# Recognizing a RelE/StbE Toxin with a Nanobody

A protein surface that mixes charged and nonpolar side chains poses a double problem: a partner must shield the oily groups from water while compensating every polar group it buries. The target here, an archaeal addiction module toxin of the RelE/StbE family, is rich in both kinds.

Target sequence: MSRPLDSVRREYASTTEFERQFKKLTKKDRALRDRLLRKINQILSDPEIGEPKSHALRHIRGSHVDPYVIVYVFNGNTITFIYVDHHDATYKKAPYILAKYRL

Starting nanobody: DVQLVESGGGLVQAGGSLRLSCAASGFSLVLSEVYWGRQAPGKGREWVSGISGPGGDTAYAKSVKGRFTISRDNAKNTLYLQMNNLKPEDTALYYCARYDVSSRSLAYWGQGTQVTVSS

Predicted complex (target, then binder):
Amino acid sequence: MSRPLDSVRREYASTTEFERQFKKLTKKDRALRDRLLRKINQILSDPEIGEPKSHALRHIRGSHVDPYVIVYVFNGNTITFIYVDHHDATYKKAPYILAKYRL
Amino acid sequence: DVQLVESGGGLVQAGGSLRLSCAASGFSLVLSEVYWGRQAPGKGREWVSGISGPGGDTAYAKSVKGRFTISRDNAKNTLYLQMNNLKPEDTALYYCARYDVSSRSLAYWGQGTQVTVSS
């Protein structure tokens, strides 16, 4: 059975860590949920809006939703959302998540 | 734990309407690609409708386009299928499913809810 949404948009995924953090951060904060969802939609439409990080993390991009940052990777046709937290926490954790999923 | 539970099926006369619900737990519906599918007696499973991501892009099988509407309530983490102008050929077990990117398949299926359309 072919996937009916396959022909209309870019493929995307999220890590378990991203989904857990999204739920935690937005549980009691509808305004933040809306802001995060808006940024996620922007990334899905134009994945190059996130700032590339150092040479060691060149495939990682970060996009800010103050005071948080969303970190994702973009490999041609697929966007993978890695983690979301405050700036320092996100960039400390992102390399371990990338290694876990071989990204 | 990922779980999908369908409800809202029943017996309805042709031309009537029904609204199905799919309660999702263990994942964020708004971040997922999810589908309604159905299986009629003695036939294979077929897709009915899908909705994807925060953008809410939708797709419909030709046989239901214009009659069925997929939607979701992100606060309740619940997926819906509004079925209007029902026909006897819509009689089937209806189920929701989640697309899994790692396996590139529709993984995680609910047990389904029966819809029976009498003429």

All structures and binding outcomes come from computed models of the complex, not from measurement. Numbering is sequential along each chain, without an antibody scheme. Each candidate is made from and compared with the template, the best design so far, and mutations are always in the binder.

## Across the binding loops

The first candidate carries V30K in CDR1. The starting nanobody has no reliable placement on the toxin, so the valine has no assignable partners. The mutation is predicted to weaken binding, and the placement remains too uncertain to say why.

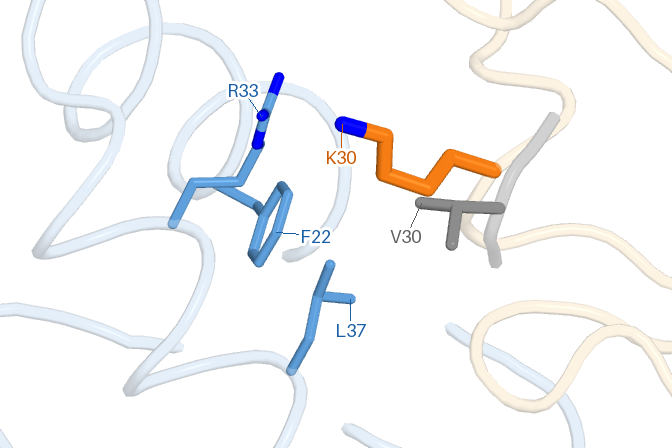
V30K is shown with the old side chain in gray, the new one in orange, and target F22, R33 and L37 in blue. These views use one predicted model apiece and draw its polar contacts as dashes; only those that persist from model to model count as bonds in the text.

Y35N exchanges a CDR1 ring, its contacts likewise unknown, for a small amide. The exchange is computed to be unfavorable, and no dependable interface emerges.

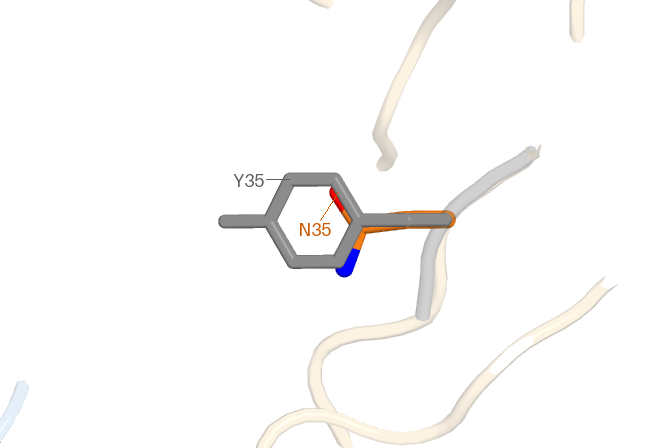
Y35N is shown with the old binder laid onto the new pose and no target residue close enough to draw.

G53I and P54M alter neighboring CDR2 residues with no established partners. Together they are expected to reduce affinity. Contacts stay unresolved, though replacing glycine and proline may disturb the loop's shape.

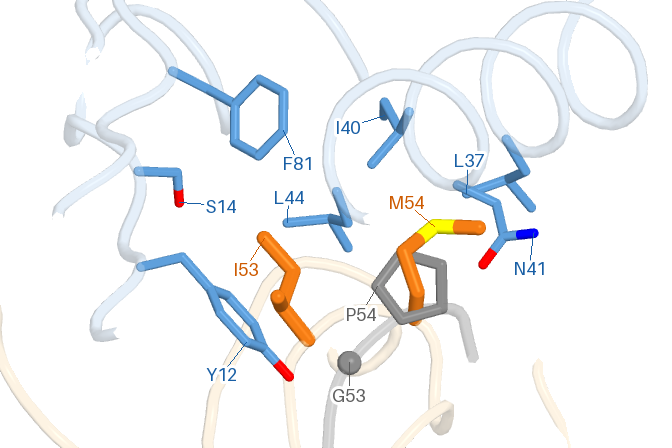
G53I and P54M appear with target Y12, L37, I40, N41 and L44.

S28T in CDR1 and S103R in CDR3 replace serines whose surroundings are undefined. Predicted binding is about the same, the complex remains uncertain, and neither mutation is kept.

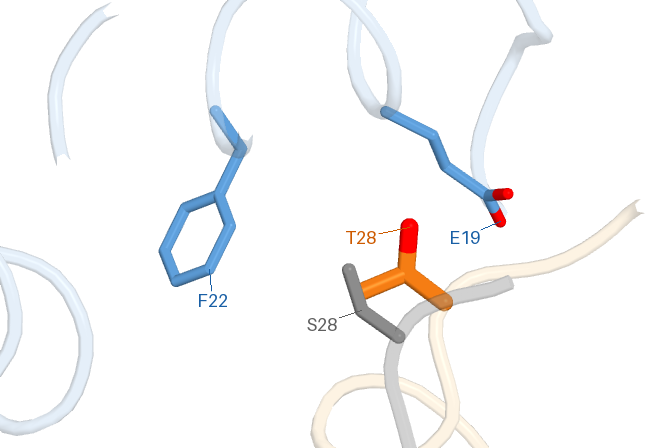
S28T appears with target E19 and F22.

S28G and Y99F each remove a hydroxyl of unknown role, in CDR1 and CDR3 respectively. The pair is predicted to weaken binding, with no trustworthy contacts to explain it.

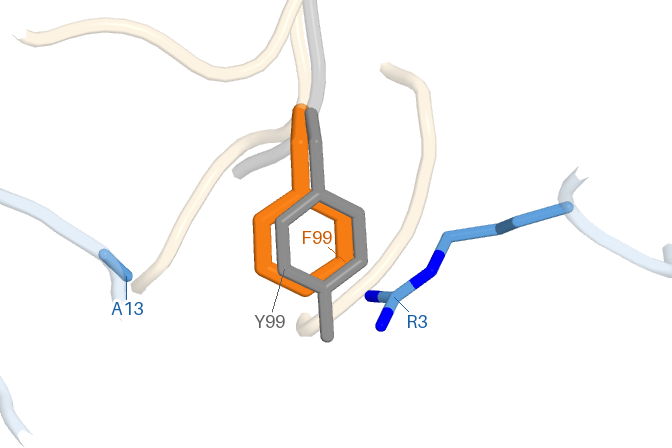
Y99F appears with target R3 and A13, the old binder laid onto the new pose.

P54S changes only the CDR2 proline, still without assigned partners. It is computed to be unfavorable. No firm pose results, but proline's rigidity may offer something that serine and methionine lack.

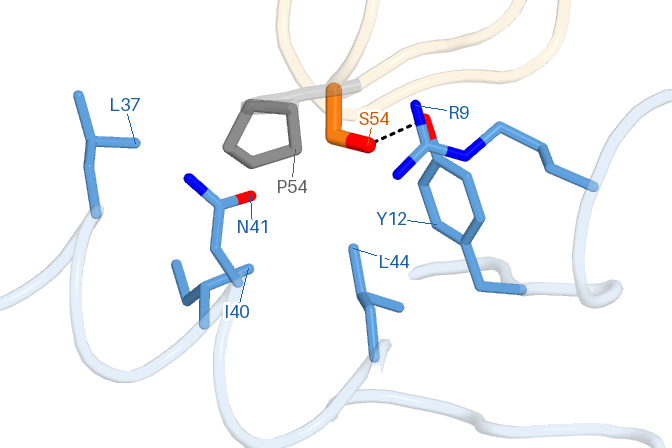
P54S appears with target Y12, L37, I40 and N41.

S28I makes a CDR1 position nonpolar, while D57E lengthens a CDR2 acid; neither original residue has defined contacts. This candidate is predicted to strengthen binding and becomes the template. The nanobody now has a credible placement, with its I28 against target E19, F22 and K23 and its E57 grazing target L5 and R9. Covering that helical surface with isoleucine is a plausible benefit, although the mutations are not tested separately.

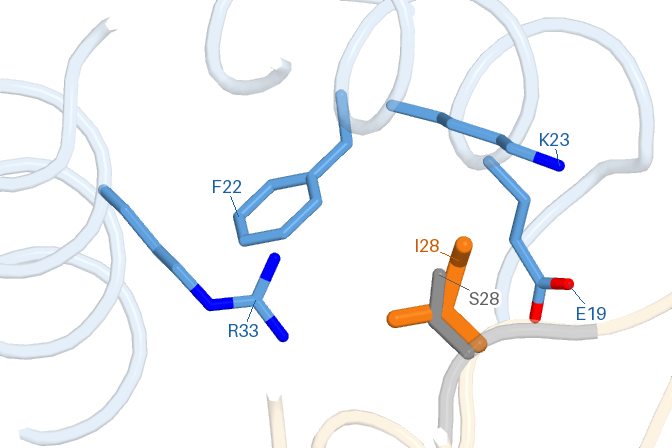
S28I appears with target E19, F22, K23 and R33.

## The strand around target Y12

G53F and Y99K come next. In the template, the backbone of binder G53 hydrogen-bonds to target Y12, while binder Y99 rests on target R3 and hydrogen-bonds to it and to E11. The pair is expected to reduce affinity greatly. The model loses its defined interface, perhaps because phenylalanine crowds a close backbone approach or lysine brings positive charge toward target R3.

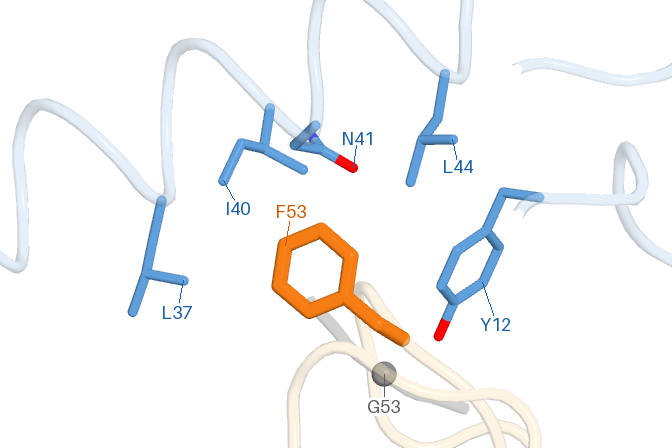
G53F appears with target Y12, L37, I40, N41 and L44.

S32L and E33F make CDR1 more hydrophobic. Binder S32 only brushes target Y12, whereas E33 forms a salt bridge with target R3 and lies against L5. The computed effect is unfavorable, and the pose becomes unreliable. Lost charge pairing or added bulk could be responsible.

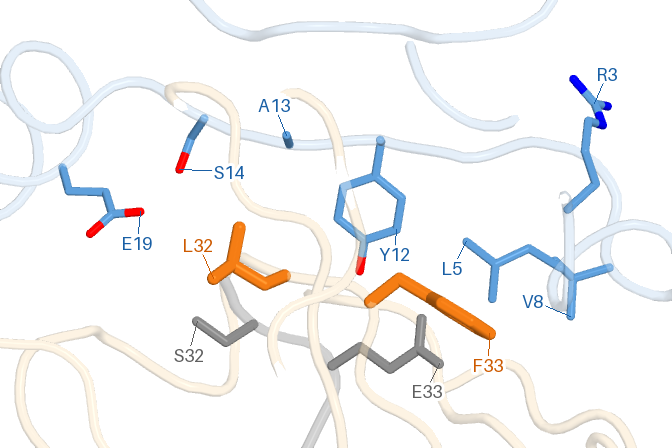
S32L and E33F appear with target R3, L5, Y12 and S14.

Y99F returns, now with R104T in CDR3. The tyrosine hydrogen-bonds to target R3 and E11, and the arginine lies at the edge of contact with E11. Binding is predicted to weaken sharply, leaving no dependable placement. Both mutations remove polar groups near target E11, so either may contribute.

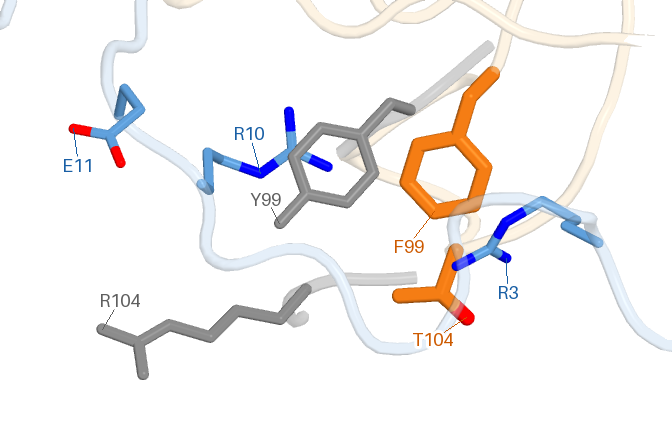
Y99F and R104T appear with target R3, R10 and E11.

S52Y enlarges a CDR2 serine that scarcely reaches target L5, R9 and Y12. It is expected to enhance affinity and is carried forward. The tyrosine lies against those same residues and hydrogen-bonds to the backbone of target R10, suggesting that it fills spare room while satisfying a polar group. Elsewhere, the backbones of binder I28 and S32 gain hydrogen bonds to target E19 and Y12, respectively. Binder I28 leaves target K23, and binder P54 trades target Y12 and N41 for L37.

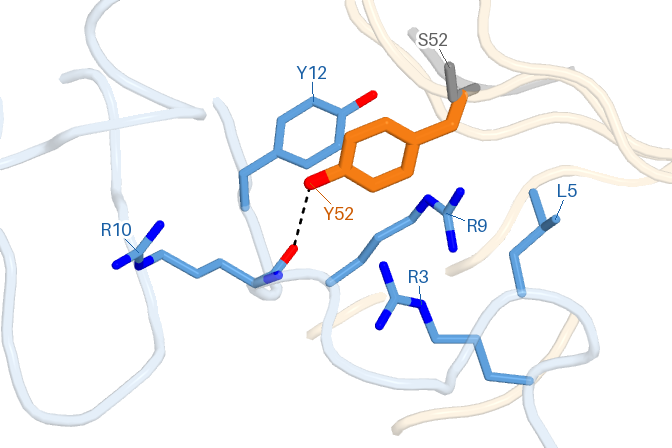
S52Y appears with target L5, R9, R10 and Y12.

## The neighborhood of target E11

R104G removes a side chain that, in this template, forms a salt bridge with target E11. The mutation is computed to be strongly unfavorable. No reliable pose survives, which may reflect the missing charge pair, a floppier CDR3, or both.

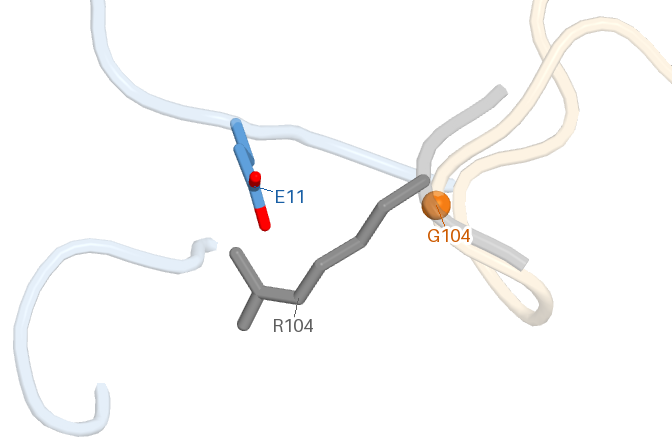
R104G appears with target E11, the variant laid onto the earlier design's pose.

V101W enlarges a CDR3 valine seated on target E11 and Y12. It is predicted to weaken binding substantially. Tryptophan contacts target R3, R9 and E11 but no longer Y12, and binder Y35 loses its hydrogen bond to the backbone of target L5. The indole probably disturbs a fit that suits the compact valine.

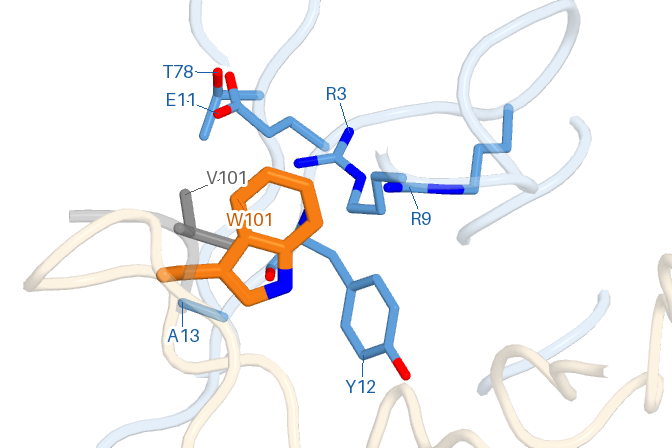
V101W appears with target R3, R9, E11 and Y12.

E33Q neutralizes the CDR1 acid, and L106Y introduces a phenol in CDR3. Binder E33 contacts target R3 and L5, pairs with the charge of R3, and hydrogen-bonds through its backbone to Y12; binder L106 touches target M1. The combination is computed to be favorable and becomes the template.

The pose shifts, and both new side chains hydrogen-bond to target E11. Binder Q33 also rests on target E11 and Y12 and bonds to the latter's backbone. Binder Y35 releases target P4 and L5, while binder L31 gains a backbone hydrogen bond to target S14, and binder Y52 and P54 reach target L44 and N41, respectively. Exchanging the toxin's N-terminal segment for its strand and helix may outweigh the lost salt bridge, though neither mutation can be credited alone.

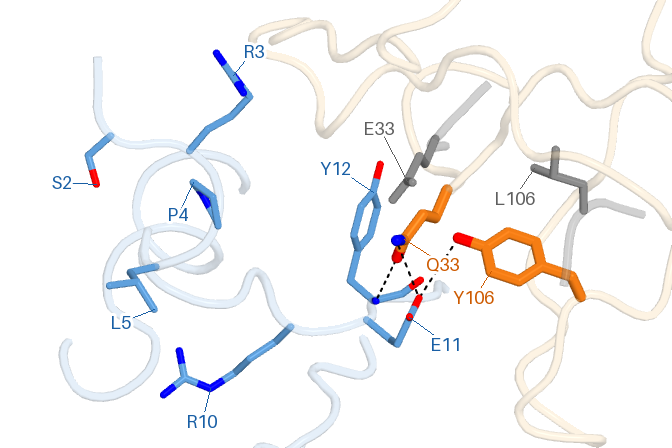
E33Q and L106Y appear with target R3, L5, E11 and Y12.

R104Y and Y106N change two CDR3 residues: the arginine now hydrogen-bonds to the backbone of target Y101 and R102, and the tyrosine to target E11. The pair is expected to reduce affinity. Neither replacement keeps a stable contact, and a new one between binder Y52 and target R10 apparently does not compensate.

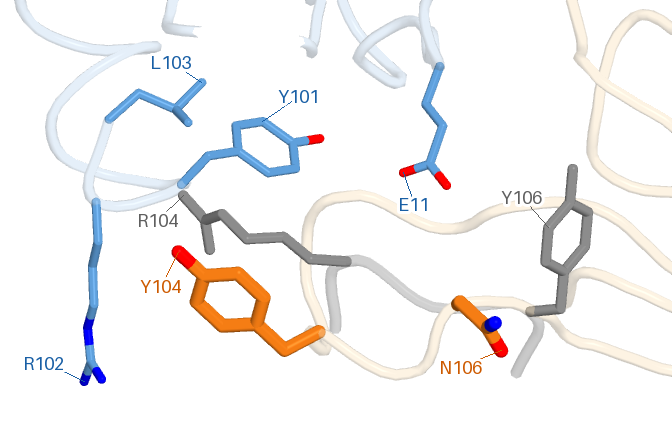
R104Y and Y106N appear with target E11, Y101, R102 and L103.

## The helical face and the rim

F27Y adds a hydroxyl to a CDR1 ring that skims target E19, and G55A adds a methyl where the CDR2 backbone hydrogen-bonds to target N41. Expected affinity is essentially unchanged, so the template stays. Both contacts persist. Binder V30, L31 and Q33 gain backbone hydrogen bonds along target Y12 and S14, while Q33 gives up packing on target E11 and its earlier bond to the Y12 backbone. These adjustments may cancel.

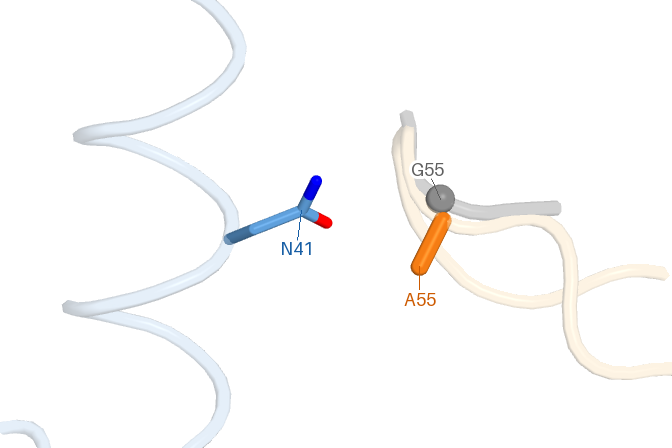
G55A appears with target N41.

L31W enlarges a CDR1 leucine that nestles against target F18, E19 and F22, its backbone hydrogen-bonded to S14. The change is computed to be highly unfavorable. The placement becomes uncertain, suggesting that this space cannot accommodate an indole.

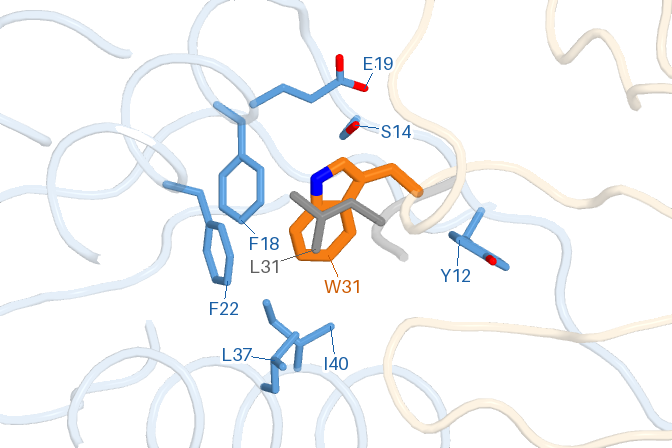
L31W appears with target S14, F18, E19 and F22.

E57S shortens the acid paired with target R9, and S102L enlarges a CDR3 serine in marginal contact with target Y101. Predicted binding holds about level, and neither is retained. The new serine hydrogen-bonds to target R9 and the leucine settles on target Y101, so added burial may offset the lost salt bridge.

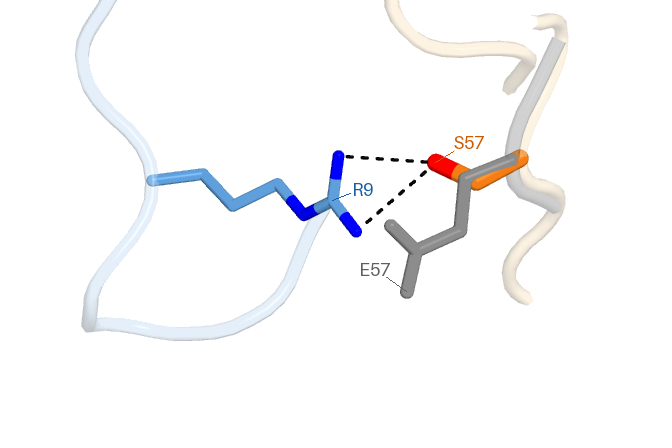
E57S appears with target R9.

L31Y and Q33F place aromatic rings in CDR1, replacing the leucine against target F18, E19 and F22 and the glutamine bonded to target E11 and the Y12 backbone. They are predicted to weaken binding severely. No credible interface remains; crowding at position 31 would agree with the tryptophan result, but losing the amide's hydrogen bonds may also matter.

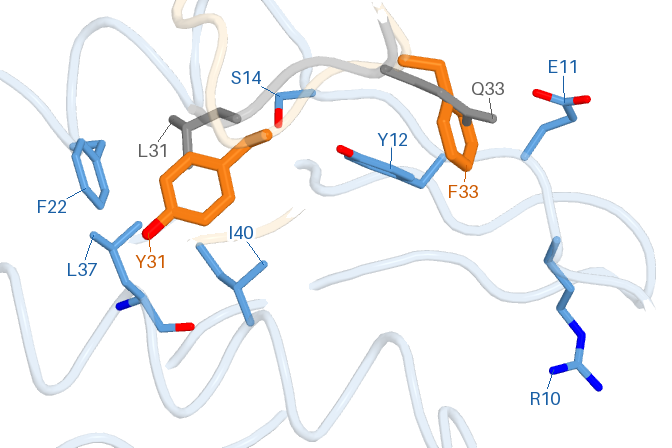
L31Y and Q33F appear with target E11, Y12, S14 and F22, the variant laid onto the earlier design's pose.

## The assembled interface

The best design carries S28I, E33Q, S52Y, D57E and L106Y. It has a confidently modeled interface and is predicted to bind far better than the starting nanobody.

Final sequence: DVQLVESGGGLVQAGGSLRLSCAASGFILVLSQVYWGRQAPGKGREWVSGIYGPGGETAYAKSVKGRFTISRDNAKNTLYLQMNNLKPEDTALYYCARYDVSSRSYAYWGQGTQVTVSS

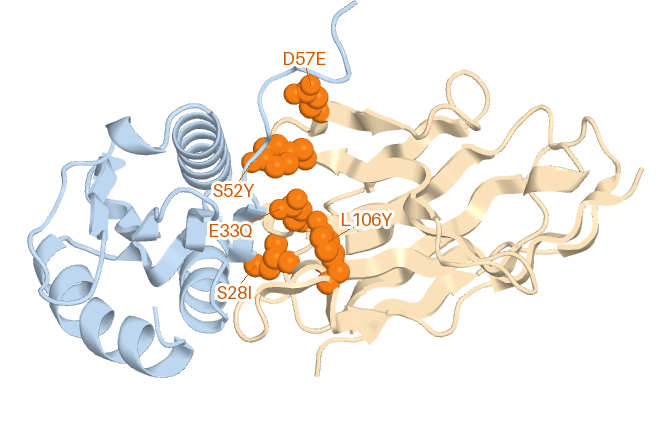
The final complex shows the target in pale blue and the binder in pale orange, with side chains that differ from the start as orange spheres.

The predictions favor hydrogen bonds along the target strand from E11 to S14, flanked by closely fitted nonpolar contacts. A neutral amide at binder position 33 and tyrosine at 106 serve target E11, while tyrosine at 52 covers target R9, Y12 and L44. Binder Y99 and a compact V101 lie over target A13. Against the helices, the models favor moderate aliphatic groups: binder I28 and L31 around target E19, and binder P54 on target L37, I40 and N41, with G53 allowing a close backbone approach.

Around this core, binder R104 reaches the target's C-terminal backbone, and binder R98 and E57 pair with target E19 and R9, respectively, though serine at 57 is tolerated alongside S102L. The predictions argue against large rings at binder positions 31 and 101 and against removing R104 or P54. Less directly, since the evidence comes from paired mutations, they also disfavor bulk at 53, phenylalanine at 33 and replacement of Y99.